Researcher: This site asks a binder to cover greasy side chains and pair with exposed strand backbone while accommodating acidic loops next door. The target is a cyclic nucleotide-binding domain-containing protein from Paramagnetospirillum, and the binder is a nanobody, numbered sequentially rather than by an antibody scheme.

Target: MSTVNPEAMEAMLDRLVFQAGDIIFEEGDPSETAFIIRSGAVDIVKRNPGGDVVLVRLTAPKAFGELSLIDNSPRSAAAIAAEKTELMVITAEKFKAKISGLDPFMHNWVLFLKHRILDLSSRVEE

Starting nanobody: QVQLQESGGGLVQAGGSLRLSCAASGNDLRNFRIGWYRQAPGKEREFVAAISPPGRTSYADSVKGRFTISRDNAKNTVYLQMNSLKPEDTAVYYCASGNKNYWGQGTQVTVSS

Modelled complex:
């Protein structure tokens, strides 16, 4: 998860509105976009047979959906609007171009951080 | 790359029905989450309904029970069946793959009272 300068991004990105309970994406969906929360809140949810587990609730100006874009993996969790939420949309093309332009050391560092975040997230479910 | 074309909009009286179509050229829609969004004048685009690759559907509360999203894999087309239409459903309707930024012209739905 990351914080970005929303003023610098606002002029270049489309916006979408989701109402409370709307599903932004499902676990397992192909990753095509990331999002920046402009207002509202998003729950990151792991679907389990015994019931859903909310891993974290994100508010502005947090971002989400970026982890699967780093290595082209499917969505690792669902994203559900917790209230009326306005998102700015980051396309996979722009994001992946920035990642692939990193020098090899920084690219590996980003992958390391992603794996550490996922590892810590799985422990929250225990 | 996937190109999506919306159709099926029009003018209808309250209580009426319309079926919107989202036809794709290029990639197979089966492999994508496809969503319908709508934009009323002066408002941002808002989520309406979506269908994910295994066939799981989701709906905004304002349309549950009235709208049905479906997919015809043979025609590479996603449909939005809109029943019991209300004036507040008036908007331009857009389909998109994976909540994409690339929006076409959309299809106008106007519901008169």
């Amino acid at each position: 998860m990351s914080t970005v300068n929303p003023e610098a991004m606002e002029a270049m990105l489309d916006r979408l509105v989701f109402q409370a309970g709307d599903i932004i994406f499902e676990e397992g969906d192909p990753s095509e976009t990331a999002f920046i929360i402009r207002s509202g809140a998003v729950d990151i949810v792991k679907r389990n047979p015994g019931g859903d587990v909310v891993l974290v609730r994100l508010t502005a100006p947090k971002a989400f959906g970026e982890l699967s874009l780093i290595d082209n993996s499917p969505r690792s969790a669902a994203a559900i609007a917790a209230e009326k939420t306005e998102l700015m949309v980051i396309t996979a093309e722009k994001f992946k171009a920035k990642i692939s332009g990193l020098d090899p050391f920084m690219h590996n560092w980003v992958l390391f951080l992603k794996h550490r975040i996922l590892d810590l997230s799985s422990r929250v479910e225990e | 790359q996937v190109q999506l074309q919306e159709s099926g909009g029009g003018l209808v009286q309250a209580g009426g029905s319309l079926r919107l179509s989202c036809a794709a050229s290029g990639n197979d829609l089966r492999n994508f989450r496809i969503g319908w969004y709508r934009q009323a004048p002066g408002k941002e685009r808002e989520f309406v309904a979506a269908i994910s690759p295994p066939g799981r559907t989701s709906y905004a509360d304002s349309v549950k029970g009235r709208f049905t999203i479906s997919r015809d894999n043979a025609k590479n087309t996603v449909y939005l069946q809109m029943n019991s239409l209300k004036p507040e459903d008036t908007a331009v309707y857009y389909c998109a793959s994976g909540n994409k930024n690339y929006w076409g012209q959309g299809t106008q739905v106007t519901v008169s009272s």

Modeller: The structures and outcomes here are all predictions, with no measured affinity behind them.

Researcher: The first candidate changes asparagine 99 to serine in the binder's CDR3, where the asparagine only grazes target Thr33. Is that tolerated without loss of affinity?

Modeller: Yes, and predicted affinity even improves greatly. Ser99 merely brushes target Glu32, so the contacts don't explain the gain. This becomes the running best.

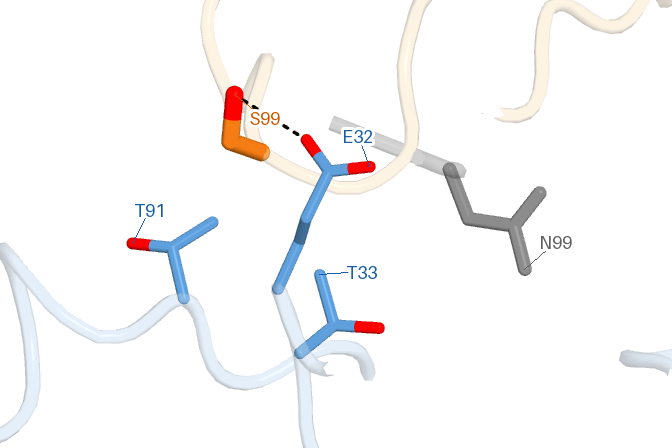
Asparagine 99 to serine near target Glu32, Thr33 and Thr91, with the old binder overlaid on the new pose, the old side chain gray, the new orange and target residues blue. Dashes in these pictures mark polar contacts in a single prediction; the discussion ignores those that don't recur across predictions.

Researcher: Take serine 58 to tyrosine in CDR2, with glycine 98 to valine and lysine 100 to alanine in CDR3. On the target, the serine rests against Ile23, the glycine skims Glu32 and Thr33, and the lysine skims Thr91. Is binding better or worse than the running best?

Modeller: Much worse, as predicted. Tyr58 adds a hydrogen bond to target Glu26, Val98 meets target Leu16 and Phe35, and Ala100 makes little contact. But the pose shifts, and binder Arg33 loses its hold on target Ile24, Phe25 and Asp29, which may outweigh those gains.

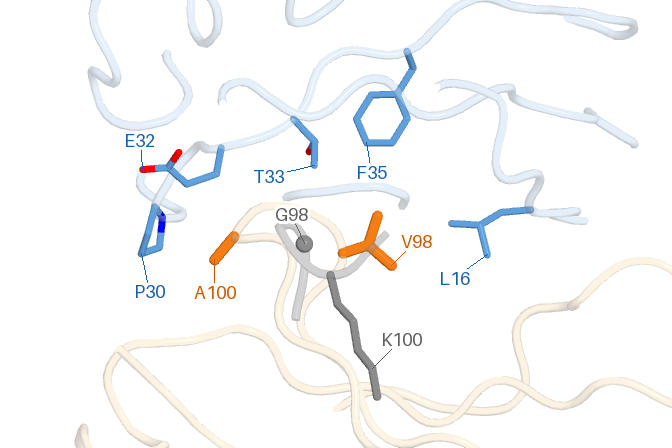
Glycine 98 to valine and lysine 100 to alanine, with target Leu16, Pro30, Glu32, Thr33 and Phe35.

Researcher: Classify phenylalanine 32 to tyrosine and arginine 33 to threonine in CDR1, plus serine 58 to tyrosine. Phe32 lies against target Glu32 and Ser58 against target Ile23. Arg33 hydrogen-bonds to the target backbone at Ile23 and Ile24, contacts Phe25 and forms a salt bridge with Asp29.

Modeller: Predicted binding is sharply decreased, with no reliable pose. Threonine cannot span all those partners, a plausible cause, though these changes aren't separated.

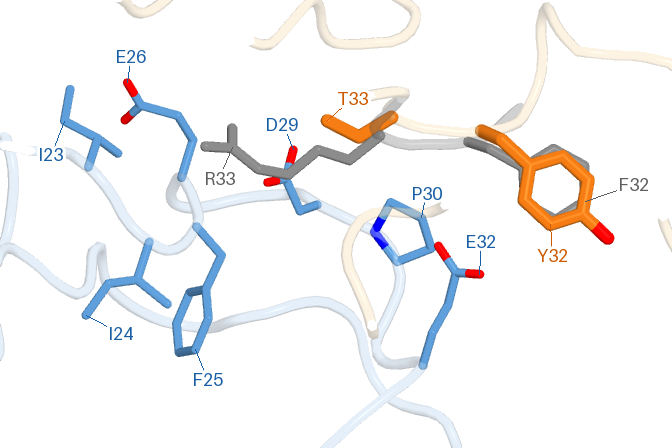
Arginine 33 to threonine and phenylalanine 32 to tyrosine, overlaid on the earlier pose near target Ile23, Asp29 and Glu32.

Researcher: Can I order phenylalanine 32 to tyrosine with asparagine 101 to glycine without worrying about losing binding? The ring contacts target Glu32, and the CDR3 asparagine just reaches target Asp14, Thr91 and Lys94.

Modeller: Yes, binding is expected to improve. Tyr32 keeps the Glu32 contact, and Gly101 lightly touches target Asp14 and Val89. The contacts offer no clear reason, and neither change can take sole credit. Both join the running best.

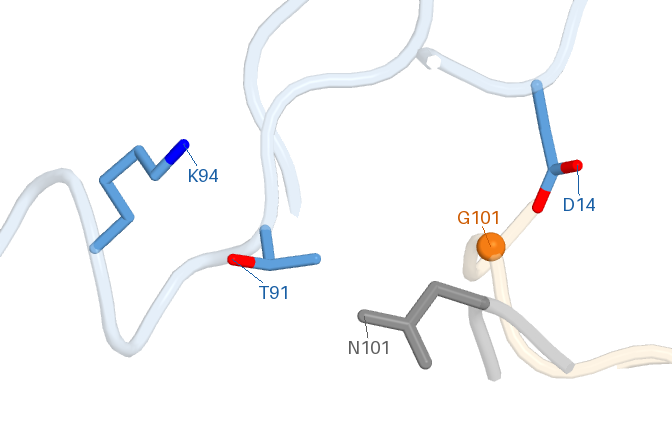
Asparagine 101 to glycine, with target Asp14, Thr91 and Lys94.

Researcher: Is serine 58 to tyrosine tolerated alone? The serine still sits against target Ile23.

Modeller: No, predicted affinity falls. Tyr58 keeps Ile23 and hydrogen-bonds to target Glu26, but binder Arg56 loses its contact with that glutamate. In this pose, the tyrosine may simply displace a useful partner.

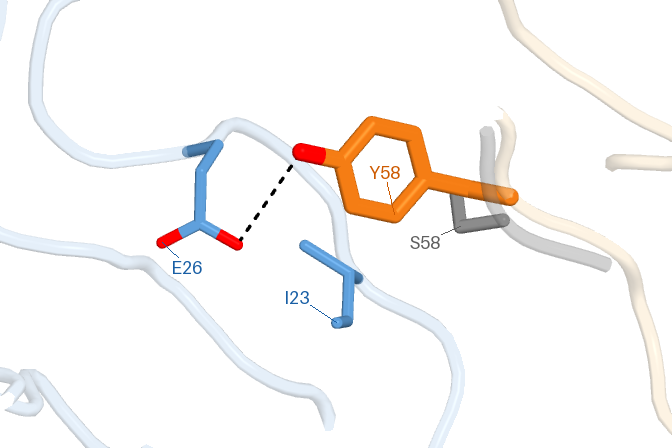
Serine 58 to tyrosine, with target Ile23 and Glu26.

Researcher: Tell me whether arginine 33 to threonine with serine 58 to tyrosine is better or worse. Both old residues touch target Ile23, and the arginine also holds Ile24, Phe25 and Asp29.

Modeller: Far worse in the prediction, and the binder finds no convincing placement. Since Tyr58 alone costs less, shortening residue 33 probably removes support that nothing in this candidate replaces.

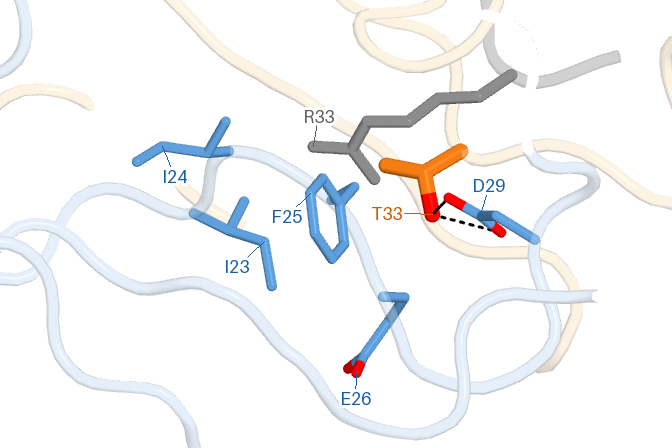
Arginine 33 to threonine, with target Ile23, Ile24, Phe25, Glu26 and Asp29.

Researcher: Classify serine 58 to tyrosine with glycine 98 to valine. The serine contacts target Ile23, and the glycine's backbone hydrogen-bonds to target Thr33.

Modeller: Computed binding is greatly decreased, and the pose is uncertain. Valine adds bulk and restricts the backbone, which may be hard to accommodate while binder Arg33 occupies its own site.

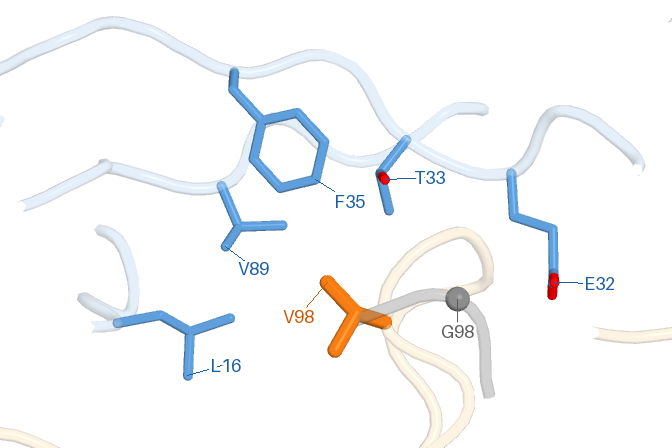
Glycine 98 to valine, overlaid on the earlier pose near target Leu16, Thr33 and Phe35.

Researcher: Can I safely order arginine 33 to tyrosine, proline 53 to lysine and lysine 100 to asparagine? Arg33 has its backbone bonds and bridge to target Asp29, CDR2's Pro53 grazes that aspartate, and Lys100 now forms a salt bridge with target Glu32.

Modeller: No, predicted binding drops steeply, without a dependable pose. Giving up salt bridges to the acidic loop could be responsible, as could losing the proline's rigidity.

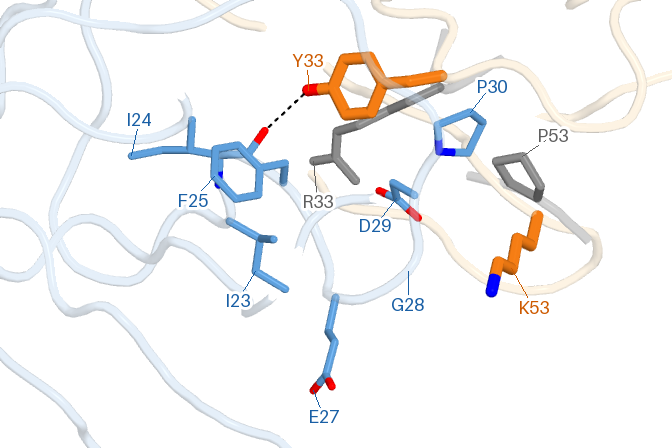
Arginine 33 to tyrosine and proline 53 to lysine, near target Ile24, Phe25, Asp29 and Pro30.

Researcher: Are asparagine 31 to valine in CDR1 and serine 52 to arginine in CDR2 tolerated? The asparagine brushes target Pro30, and the serine hydrogen-bonds to target Asp29.

Modeller: No, the predicted loss is large, and no trustworthy complex emerges. Arginine complements aspartate in charge but may be too long for the serine's space. The valine's share is unknown.

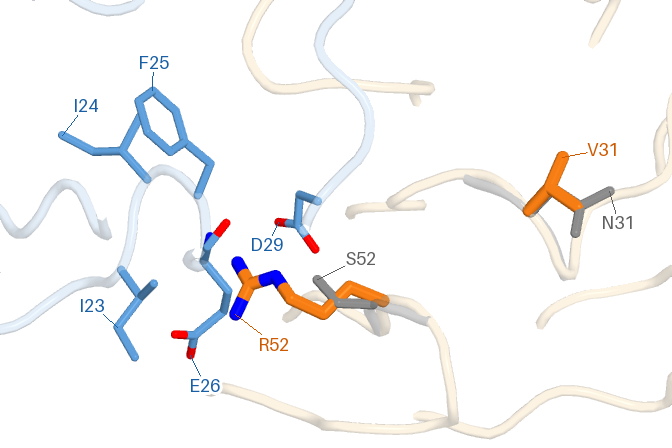
Serine 52 to arginine and asparagine 31 to valine, overlaid on the earlier pose near target Phe25, Glu26 and Asp29.

Researcher: Better or worse with tyrosine 32 to aspartate, arginine 33 to asparagine and serine 99 to leucine? On the target, Tyr32 contacts Glu32, Arg33 holds Ile23 through Phe25 and Asp29, and Ser99 now lies against Phe35.

Modeller: Predicted binding is much worse, with the placement unresolved. Adding negative charge and removing positive charge beside an acidic loop is probably unfavorable, and leucine may crowd CDR3.

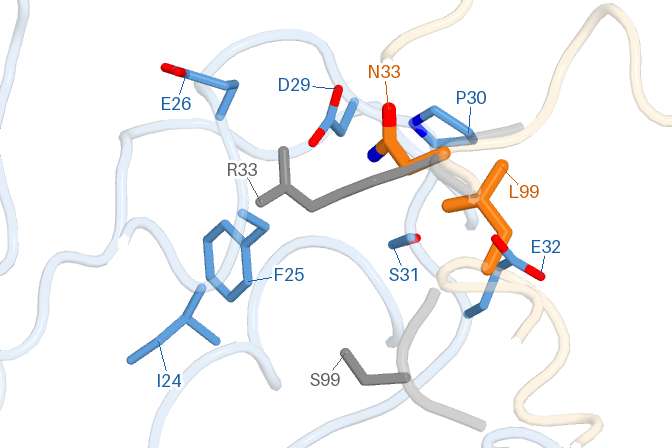
Arginine 33 to asparagine and serine 99 to leucine, overlaid on the earlier pose near target Ile24, Asp29 and Glu32.

Researcher: Classify asparagine 31 to methionine, arginine 33 to tryptophan and, in CDR2, arginine 56 to asparagine. Asn31 skims target Pro30, Arg33 makes its backbone bonds and bridge to target Asp29, and Arg56 leans on target Glu26.

Modeller: Strongly decreased in the prediction, with no credible docking. Both arginines face acidic residues, so the lost charge may matter, and tryptophan cannot reproduce arginine's hydrogen bonding.

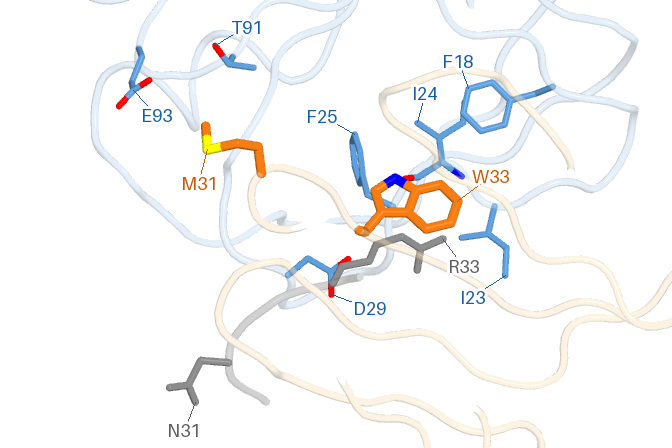
Arginine 33 to tryptophan and asparagine 31 to methionine, near target Phe18, Ile23, Phe25 and Asp29.

Researcher: Can I order serine 52 to lysine by itself without risking binding? It replaces the hydroxyl bonded to target Asp29.

Modeller: No, binding is expected to drop heavily, and the pose becomes unreliable. As with arginine here, size seems to matter more than complementary charge.

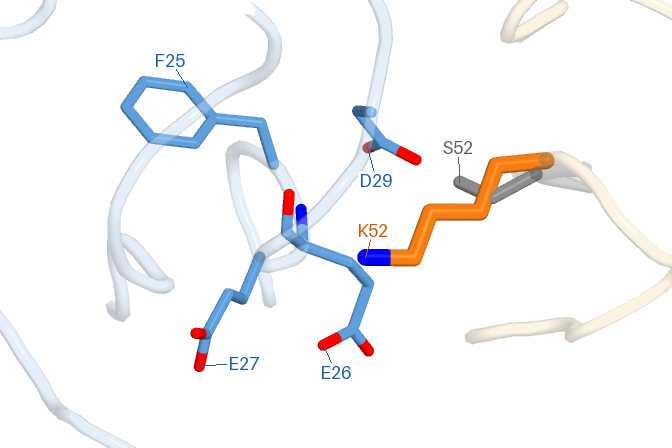
Serine 52 to lysine, overlaid on the earlier pose near target Phe25, Glu26, Glu27 and Asp29.

Researcher: Are serine 52 to aspartate, arginine 56 to phenylalanine and CDR3's serine 97 to histidine tolerated? The old residues respectively bond to target Asp29, contact Glu26 and bond to Glu32.

Modeller: No, predicted affinity falls a long way, with no settled pose. Asp52 would probably repel target Asp29, but each change disturbs a partner of an acidic residue, so any could contribute.

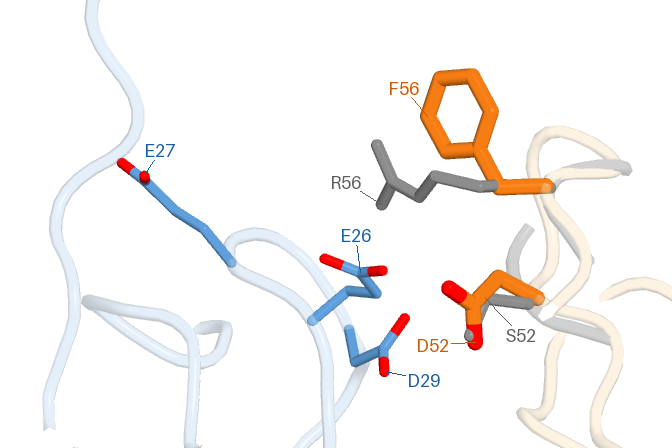
Serine 52 to aspartate and arginine 56 to phenylalanine, overlaid on the earlier pose near target Glu26, Glu27 and Asp29.

Researcher: Tell me whether arginine 56 to glycine alone, removing the side chain against target Glu26, is better or worse.

Modeller: Far worse, computationally, and the binder's position is in doubt. This arrangement seems to benefit from the arginine's charge or reach, though glycine may also loosen CDR2.

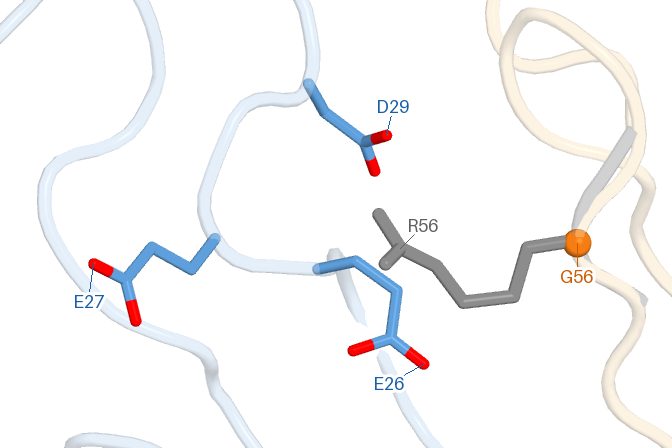
Arginine 56 to glycine, overlaid on the earlier pose near target Glu26, Glu27 and Asp29.

Researcher: Classify arginine 33 to threonine, serine 58 to tyrosine and glycine 98 to valine together. On the target, Arg33 holds Ile23 through Phe25 and Asp29, Ser58 touches Ile23, and Gly98 bonds to Thr33 through its backbone.

Modeller: Predicted binding is increased, and all three enter the running best. The pose shifts. Binder Thr33 hydrogen-bonds to target Asp29, while Tyr58 rests on target Ile23 and bonds to Glu26 and Arg47. Val98 keeps its backbone bond and nestles against target Leu16 and Phe35.

Elsewhere, binder Glu44, Phe47 and Ser99 gain contacts with target Arg15, Ile23 and Asp29, respectively. Binder Tyr32 leaves target Glu32, Tyr37 leaves Leu16, and Ser52 releases Asp29.

Tyr58 fares poorly with either Thr33 or Val98 alone, so the changes appear interdependent. Perhaps the short threonine permits a pose that suits valine, whose hydrophobic contacts repay the loss of arginine.

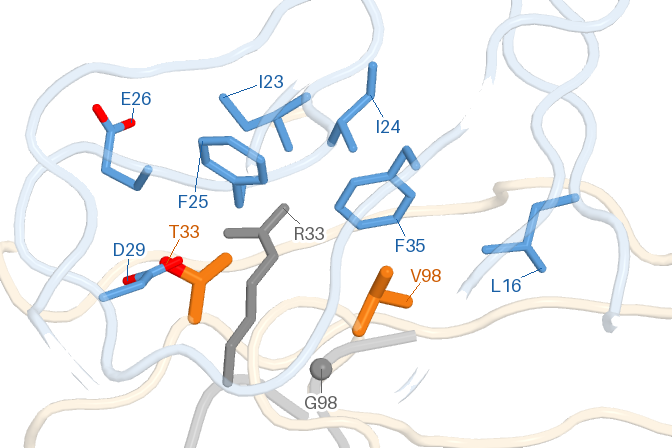
Arginine 33 to threonine and glycine 98 to valine, near target Leu16, Ile23, Asp29 and Phe35.

Researcher: Can I order lysine 100 to alanine without losing binding? The lysine lies along target Pro30 and Glu32, forming a salt bridge with the latter.

Modeller: Yes, predicted binding holds about steady. Ala100 only grazes target Pro30, Glu32 and Thr33, suggesting that the bridge contributes little overall. The running best keeps lysine.

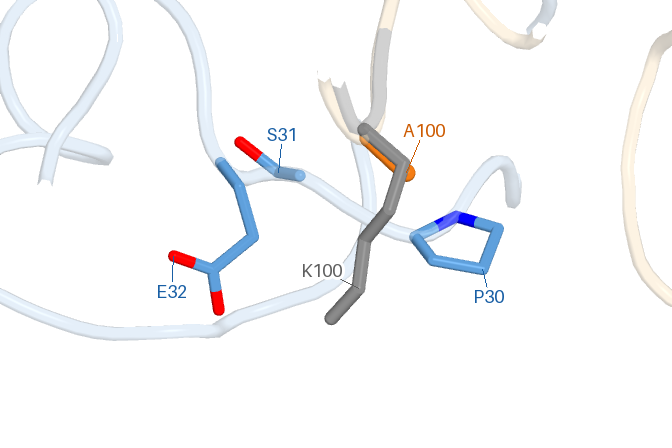
Lysine 100 to alanine, with target Pro30, Ser31 and Glu32.

Researcher: Which design is best overall, and what does this target want?

Modeller: The best carries Tyr32, Thr33, Tyr58, Val98, Ser99 and Gly101. It has a confidently modelled interface and is predicted to bind far better than the start.

Its sequence is: QVQLQESGGGLVQAGGSLRLSCAASGNDLRNYTIGWYRQAPGKEREFVAAISPPGRTYYADSVKGRFTISRDNAKNTVYLQMNSLKPEDTAVYYCASVSKGYWGQGTQVTVSS

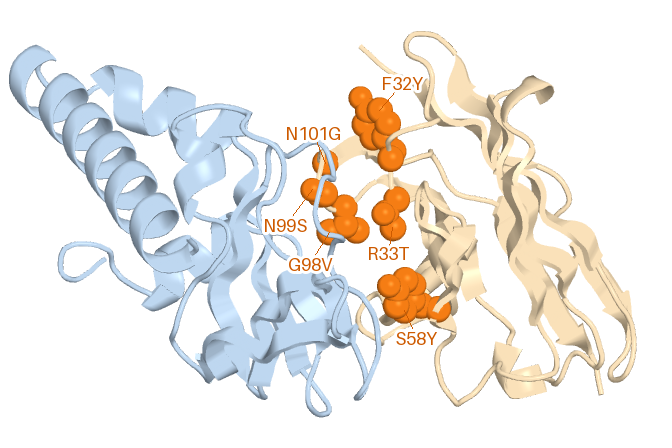
The final complex, target pale blue and binder pale orange, with side chains that differ from the start as orange spheres.

The predictions favor a framework that pairs with the target's strand. Binder Arg45 and Phe47 make backbone bonds to target Val17, and Glu44 forms a salt bridge with target Arg15. Aromatic Tyr37, Phe47 and Trp103 cover target Leu16, Phe18 and Ile23. No candidate varies these positions, so their role rests on contacts alone.

In the binder's loops, the predictions favor a compact hydrophobic residue at 98 against target Leu16 and Phe35, a short hydrogen-bonding residue at 33 facing Asp29, and tyrosine at 58 reaching Glu26 and Arg47, adopted as a set. Small, polar Ser99 suits its place, bonding to target Pro30, Glu32, Thr33 and Arg75 largely through backbone atoms. The charge at 100 looks optional.

They disfavor long or charged residues at 52, glycine at 56, and replacing Arg33 without compensation. Those warnings come from the earlier pose, however. In the final one, binder Arg56 sits near the like charge of target Arg47, so its value there remains open.